Student: The target is secondary thiamine-phosphate synthase enzyme: MVFEESFTFLTSEYNQYILVTDKIEQAVRESGIKNGMVTAISKHTTAGITTNEALECLESDIDAFLARLVPEDHPYSHARMLSDYGSTAGNPTGHLKALLTGNHAHFVVRDGMVERGGAQEVYLCEFDGPSERTLIVQVMGD

The starting antibody Fv, numbered sequentially along each chain, is: VH: QVQLVQSGAEVKKPGASVKVSCKASGYNFALRILHWVRQAPGQGLEWMGYILSIKGEIKYNEKFRGKATMTSDTSASTAYMELSSLRSDDTAVYYCARVILSYLAFYYWGQGTTVTVSS VL: DIVMTQSPSTLSASVGDRVTITCKASQDIDDNLAWYQQKPGKAPKLLISDAKTLESGVPSRFSGSGSGTEFTLTISSLQPDDFATYFCQQFNALPLTFGQGTKLEIK

This is the structural model for those sequences.
């Protein structure tokens, strides 16, 4: 059995971290699948999906950490080719941050529930916003 | 501590222009979107648009295209909104506003700038 | 443009009452909705994001519910500090749009 649902978000910041755990749990409930797996996937090269603890102070640390690893004021080769997309500083860093976070999350579905740790939450990460972003959630099982 | 401090109240005659400022502190101004929202007396809120300085991106609500001009001075961490050809129905409180990373709604607001257009 | 329609426009209530304010969207916005409180002469204050997520520091007597096109803000036991104007706002699509507001008055 395969169930799929897409969710659309209008992001409202250049970099933004959106909790999407509830969407994943919603898709599992709507699927009627009791045991299997759920996958959450981004279709975008400048958006990521990652797991972490949902605390505002930690979100700020994550943002600062990624900004330190992928600084805006570096002369990226990608920026030279994409100057007519607007800002040359925004797009290259969005691609690299998305590379670092990845674009998916996977969980076991057990007894109709997403099997996750109590502090484990899922983020859709915007790295080149504002933009319309699509999260695909696919549930597979018996 | 994120703060948005706006310029003081303005009284203008019809046909004049006004430039409202919003000075940001406590974050990297160039990397965050700043929104403008207005509220006419006794009325609801209207989104006017936003500016994102790092991308050079400005988006206007079509209702305010040609009326409002948004600019910024990144070195001063200050956004500006200029209203041209003022009419009495431009009388409103004008707010700058910002979201936080984990929410898609406005958490930070300036104190508002009252613009009064009267003959 | 997504039209947000609030009801009622004005609501009179007493301290201790349970109050319900409704917001209807002209199209499906999933849970991309925020609720704000505004007191006279002040900027709006964010109460609820994503239809039901209570902001830090907001009293637990406030709650949000709904998805799709119909949303509800509930105050379970009205306090004197709660007399204000309440707005909903969608963030599903640009332009961002607000409901016309609900003025909550002391009876």
């Amino acid at each position: 059995m395969v169930f799929e649902e897409s969710f659309t978000f209008l992001t409202s910041e250049y970099n933004q971290y959106i909790l999407v755990t509830d969407k994943i749990e919603q898709a599992v409930r709507e699927s009627g699948i009791k045991n299997g797996m759920v996958t959450a996937i981004s279709k975008h090269t400048t958006a990521g999906i990652t797991t972490n603890e949902a605390l505002e102070c930690l979100e700020s640390d994550i943002d600062a950490f990624l900004a330190r690893l992928v600084p805006e004021d570096h002369p990226y080769s990608h920026a030279r080719m994409l100057s007519d997309y607007g800002s040359t500083a925004g797009n290259p860093t969005g691609h690299l941050k998305a590379l670092l976070t990845g674009n998916h999350a996977h969980f076991v579905v057990r007894d109709g529930m997403v099997e996750r740790g109590g502090a484990q939450e899922v983020y859709l990460c915007e790295f080149d916003g504002p933009s319309e972003r699509t999260l695909i959630v696919q549930v597979m099982g018996d | 501590q994120v703060q948005l401090v706006q310029s003081g109240a303005e009284v203008k005659k019809p046909g004049a222009s006004v430039k409202v400022s919003c000075k940001a502190s406590g974050y990297n101004f160039a990397l965050r979107i700043l929104h403008w929202v207005r509220q006419a007396p006794g009325q609801g809120l209207e989104w006017m648009g936003y500016i994102l300085s790092i991308k050079g991106e400005i988006k206007y609500n079509e209702k305010f295209r040609g009326k409002a001009t948004m600019t910024s001075d990144t070195s001063a961490s200050t956004a500006y909104m200029e209203l041209s050809s003022l009419r009495s129905d431009d009388t409103a409180v004008y707010y700058c506003a910002r979201v936080i990373l984990s929410y898609l709604a406005f958490y930070y607001w300036g104190q508002g700038t009252t613009v009064t257009v009267s003959s | 443009d997504i039209v947000m329609t609030q009801s009622p426009s004005t609501l009179s209530a007493s301290v201790g009452d349970r109050v319900t304010i409704t917001c209807k969207a002209s199209q499906d916005i999933d849970d991309n909705l925020a609720w704000y409180q505004q007191k006279p002469g002040k900027a709006p204050k964010l109460l609820i994001s994503d239809a039901k997520t209570l902001e830090s520091g907001v009293p637990s007597r406030f709650s949000g519910s709904g998805s799709g096109t119909e949303f509800t803000l509930t105050i379970s036991s009205l306090q004197p500090d709660d007399f204000a104007t309440y707005f909903c706002q969608q963030f599903n699509a640009l332009p961002l749009t607000f409901g016309q507001g609900t003025k909550l008055e002391i009876k």

Tutor: Every structure and binding effect here is a computational prediction, not a measurement.

Student: Heavy L31 rests against target Y14 and E72. How does L31→D look for binding?

Tutor: Unremarkable, with predicted binding about unchanged. Aspartate keeps the Y14 contact but leaves E72, suggesting that contact is dispensable. The start remains the parent sequence, which only a better mutant replaces.

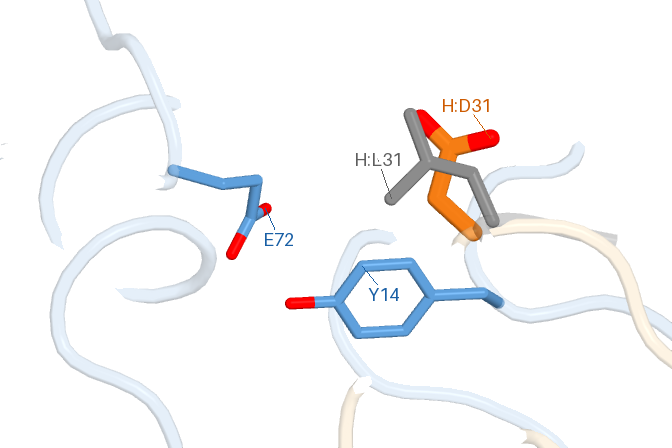
Heavy L31→D near target Y14 and E72, with the old side chain gray, the new orange and the target blue. Only one of the repeated predictions is pictured each time, with dashes for its possible hydrogen bonds; the discussion ignores those that don't recur across predictions.

Student: Light D31 forms a salt bridge with target K23. Is complex formation favoured or disfavoured by D31→Y?

Tutor: Neither, by prediction. Tyrosine makes no lasting target contact, so this bridge probably contributes little.

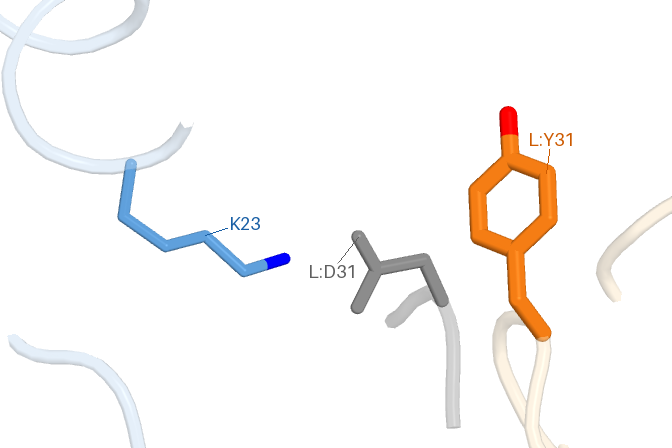
Light D31→Y beside target K23.

Student: Heavy R32 lies against target E13 and pairs with target D63, while heavy S102 hydrogen-bonds to target E59. Do R32→Q and S102→D together undermine the parent sequence?

Tutor: Yes, predicted binding falls sharply, and no reliable bound arrangement emerges. Removing a positive charge and adding a negative one near target acids is plausibly unfavourable, but neither substitution can be blamed alone.

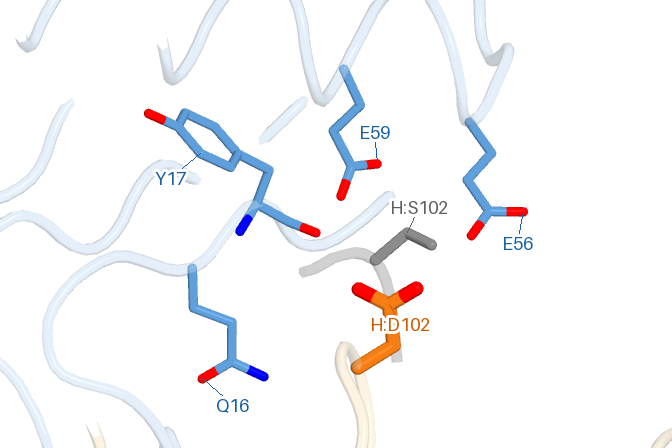
Heavy S102→D with target Q16, Y17, E56 and E59.

Student: Light N32 has no consistent target contact. How does N32→T look?

Tutor: Expected binding is about the same. Threonine also finds no partner, which probably explains the indifference.

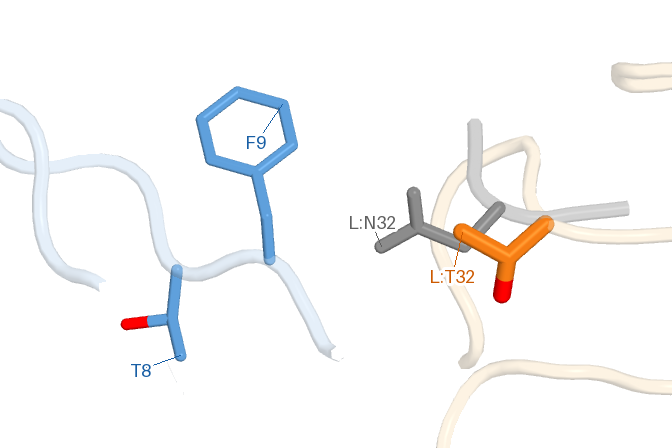
Light N32→T with target T8 and F9.

Student: Heavy L104, in CDR-H3, sits against target Q16 and I18. Does L104→R favour the complex?

Tutor: It is strongly favoured in the predictions, and this mutant becomes the parent sequence. Arginine hydrogen-bonds to the backbone of target L10 and lies along target S12. Its long side chain ends in hydrogen-bond donors, likely supplying an anchor that leucine cannot. Heavy V99 also gains contact with S12.

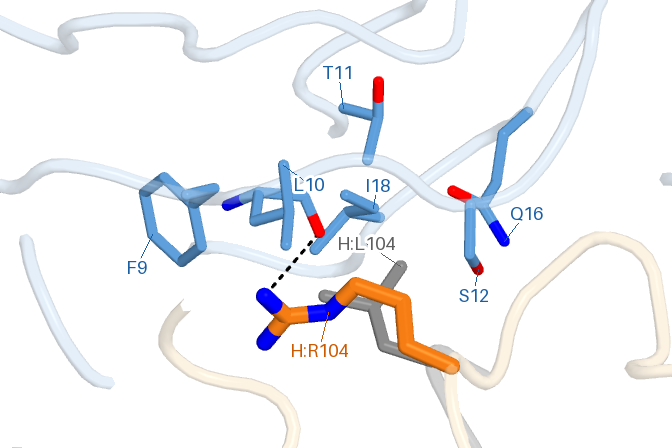
Heavy L104→R among target L10, S12, Q16 and I18.

Student: With arginine contacting target L10 and S12, does heavy R104→V undermine the parent sequence?

Tutor: Yes, modelled binding is far worse. Valine still meets S12, but is short and nonpolar, so the missing backbone bond is the likely cost.

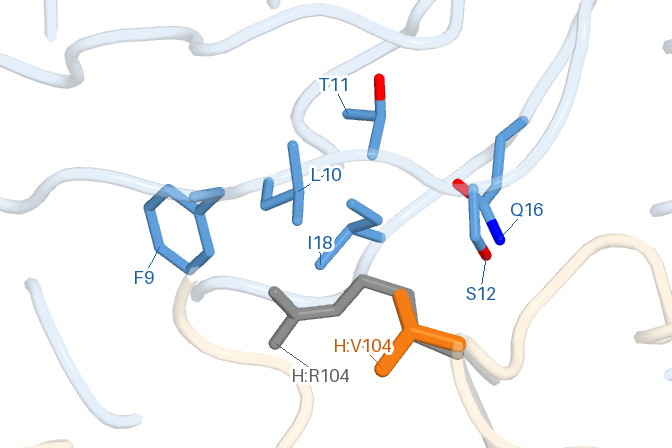
Heavy R104→V among target L10, S12, Q16 and I18.

Student: How does heavy R32→H look, where arginine touches target E13 and bridges to target D63?

Tutor: Very poor; predicted binding deteriorates greatly. Histidine keeps E13 but loses the bridge, probably because it is shorter and mostly uncharged. Heavy R104 also loses its bond to target L10, so the damage may extend further.

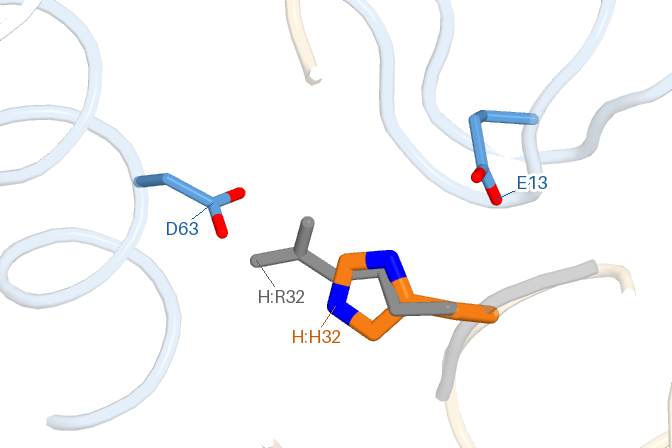
Heavy R32→H beside target E13 and D63.

Student: Heavy R32→P replaces that same arginine, together with light L96→F, where leucine grazes target L10. Is complex formation favoured?

Tutor: It is predicted to be disfavoured. Phenylalanine settles against L10, but proline only brushes target E13 and Y14, and the D63 bridge disappears. Heavy I33 also loses its backbone bond to E13. Proline may distort CDR-H1, though this pair does not isolate its effect.

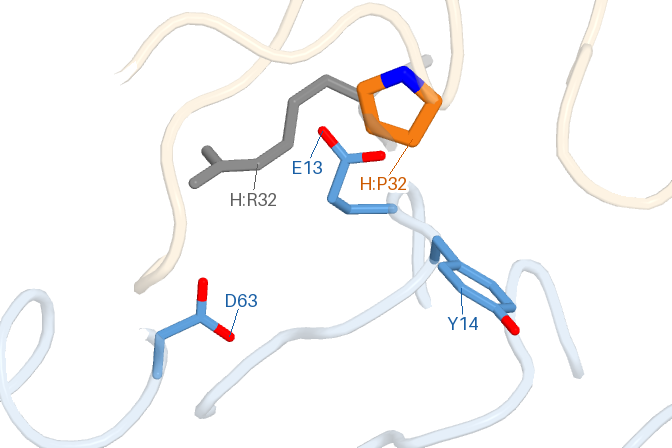
Heavy R32→P with target E13, Y14 and D63.

Student: Heavy I100 lightly touches target Q16 and E56. Does I100→G undermine the parent sequence?

Tutor: No, it builds on it, with better predicted binding, and is carried forward. Glycine only skims target E13 and Q16, but heavy L101 gains contact with target E59, and heavy K55 bonds to the backbone of target D128. Removing a branched side chain may let CDR-H3 settle more comfortably.

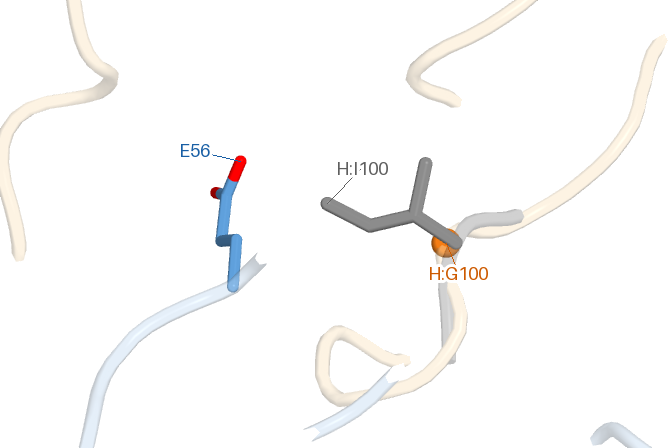
Heavy I100→G near target E56.

Student: Heavy R104 now touches target S12 and I18 while bonding to target L10. How does R104→S look?

Tutor: Poor; computed binding deteriorates. Serine hydrogen-bonds to target S12 and Q16, which apparently cannot make up for losing both the L10 bond and a salt bridge between heavy R98 and target E13.

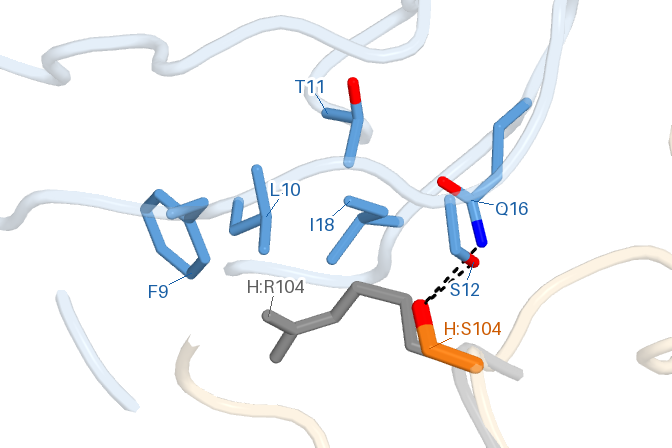
Heavy R104→S among target L10, S12, Q16 and I18.

Student: Starting from those same arginine contacts, does heavy R104→P favour the complex?

Tutor: The predictions disfavour it. Proline merely grazes target S12 and Q16. The heavy R98 bridge goes again, as does the backbone bond between heavy L101 and target Y17. Proline donates no hydrogen bond, and its ring may bend the loop.

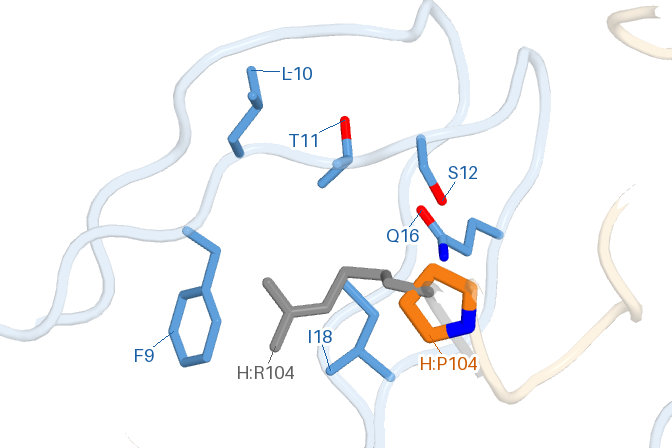
Heavy R104→P among target L10, S12, Q16 and I18.

Student: Heavy I33 touches target E13 and P130, bonding to E13 through its own backbone. Heavy K55 touches target Y14, bridges to target D128 and bonds to the D128 and G129 backbone. Do I33→K and K55→L undermine the parent sequence?

Tutor: Yes, severely, by prediction. No dependable placement emerges, so contacts cannot explain it. Putting charge into a packed position and removing it beside an acid could both contribute.

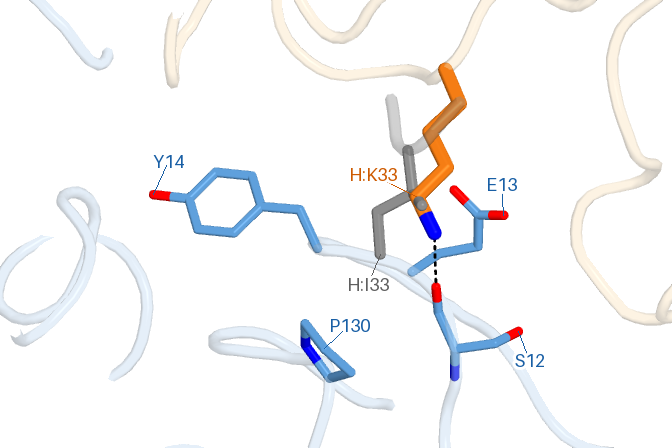
Heavy I33→K with target S12, E13, Y14 and P130.

Student: Heavy L101 pairs backbones with target Y17 and contacts target Y17, E59 and D63. Light D31 bridges to target K23. How do heavy L101→V and light D31→R look?

Tutor: Poor; expected binding weakens. The new arginine pairs with target D22, but valine retains only packing against Y17. The heavy R32 and R98 bridges also vanish. Valine may be too short here, although the two effects are not separated.

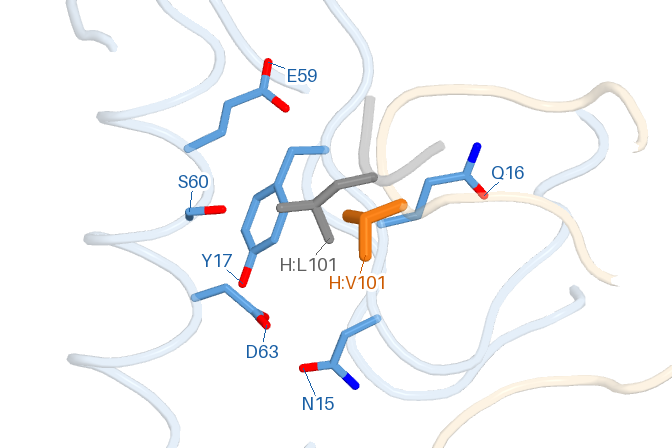
Heavy L101→V near target Y17, E59 and D63.

Student: Heavy L52 leans on target Y14, and light F91 brushes target L10. Do heavy L52→Y and light F91→Y favour complex formation?

Tutor: Together they are predicted to disfavour it. Light Y91 still just brushes L10. Heavy Y52 adds contacts with target G129 and P130, including a bond to the G129 backbone, but heavy Y50 leaves P130 and heavy K55 loses both backbone bonds. The larger ring may displace its neighbours.

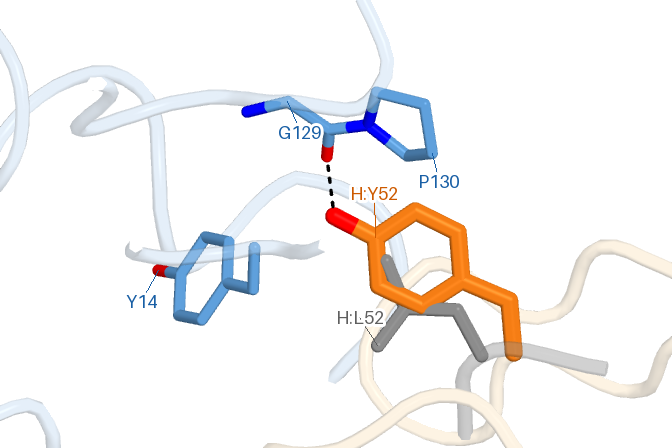
Heavy L52→Y with target Y14, G129 and P130.

Student: Heavy R104→K keeps the charge where arginine contacts target L10, S12 and I18. Does it undermine the parent sequence?

Tutor: Yes, modelled binding drops. Lysine makes only glancing contacts, and the L10 bond and heavy R98 bridge are lost. Charge alone seems insufficient; arginine's flat, hydrogen-bonding tip probably matters.

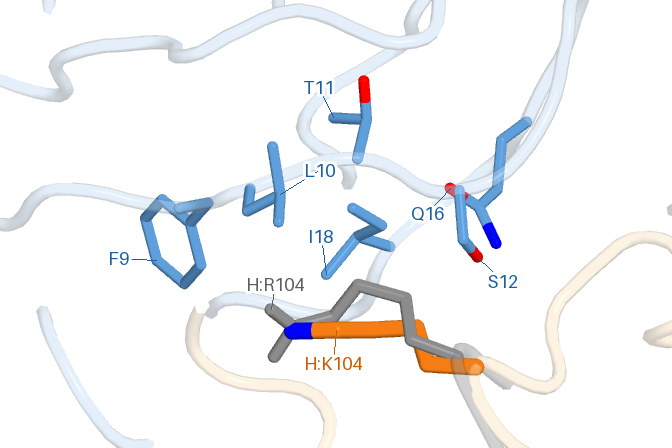
Heavy R104→K among target F9, L10, S12, Q16 and I18.

Student: Heavy I33 contacts target E13 and P130, and the backbone of heavy Y103 bonds to target Q16. How do I33→V and Y103→I look?

Tutor: Promising: predicted binding improves, and both enter the parent sequence. Heavy V33 preserves the old contacts, while heavy I103 only grazes Q16. These contacts do not explain the gain, and neither substitution earns the credit alone.

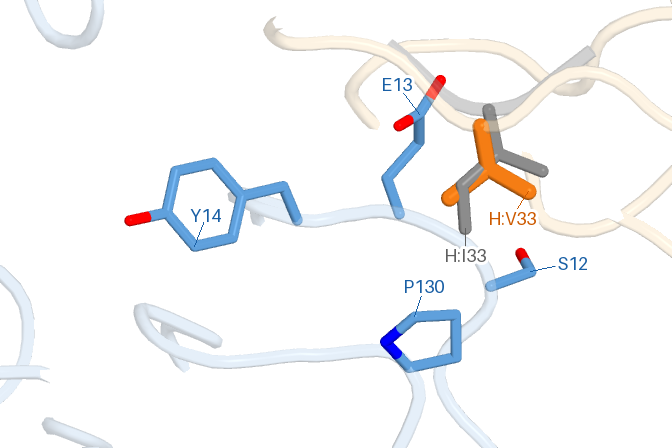
Heavy I33→V with target S12, E13, Y14 and P130.

Student: Heavy S102 hydrogen-bonds to target E59. Is the complex favoured or disfavoured by S102→T?

Tutor: Neither; predicted formation is about unaffected, so serine stays. Threonine exchanges the bond for packing against target Y17 and E59, apparently an even trade.

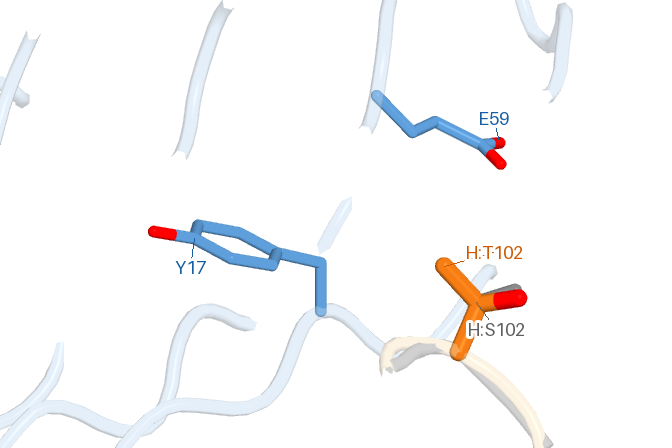
Heavy S102→T beside target Y17 and E59.

Student: Which design is best overall?

Tutor: The one carrying heavy I33→V, I100→G, Y103→I and L104→R, with a confidently modelled interface and far better predicted binding than the start: VH: QVQLVQSGAEVKKPGASVKVSCKASGYNFALRVLHWVRQAPGQGLEWMGYILSIKGEIKYNEKFRGKATMTSDTSASTAYMELSSLRSDDTAVYYCARVGLSIRAFYYWGQGTTVTVSS VL: DIVMTQSPSTLSASVGDRVTITCKASQDIDDNLAWYQQKPGKAPKLLISDAKTLESGVPSRFSGSGSGTEFTLTISSLQPDDFATYFCQQFNALPLTFGQGTKLEIK

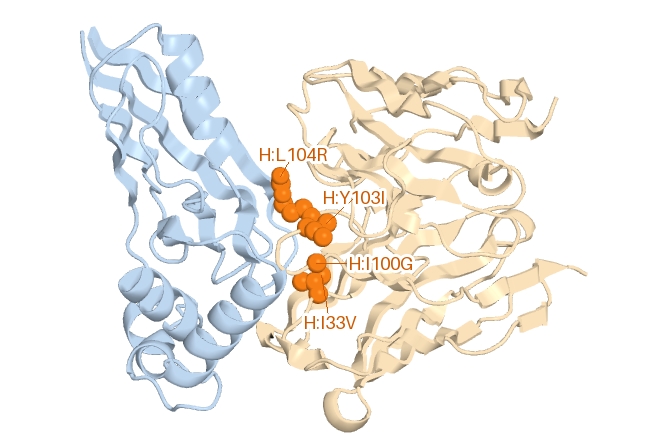
The final complex, with the target pale blue, the binder pale orange and side chains differing from the start as orange spheres.

Student: What does this target want from a binder?

Tutor: The predictions favour an interface carried mainly by the heavy chain, with arginine at heavy 104 to reach the target L10 backbone and at heavy 32 to pair with target D63. They favour glycine at heavy 100, and heavy V33 with I103 as a pair. On less direct evidence, they support keeping heavy K55 and R98 opposite target D128 and E13, and leucines at heavy 52 and 101 against target Y14 and Y17.

Heavy 31, light 31 and light 32 tolerate the single substitutions tried, and heavy 102 accepts threonine. Avoid replacing heavy R32 or R104, even the latter with lysine. The paired mutants also suggest caution with charge at heavy 33, an acid at heavy 102 and extra bulk at heavy 52.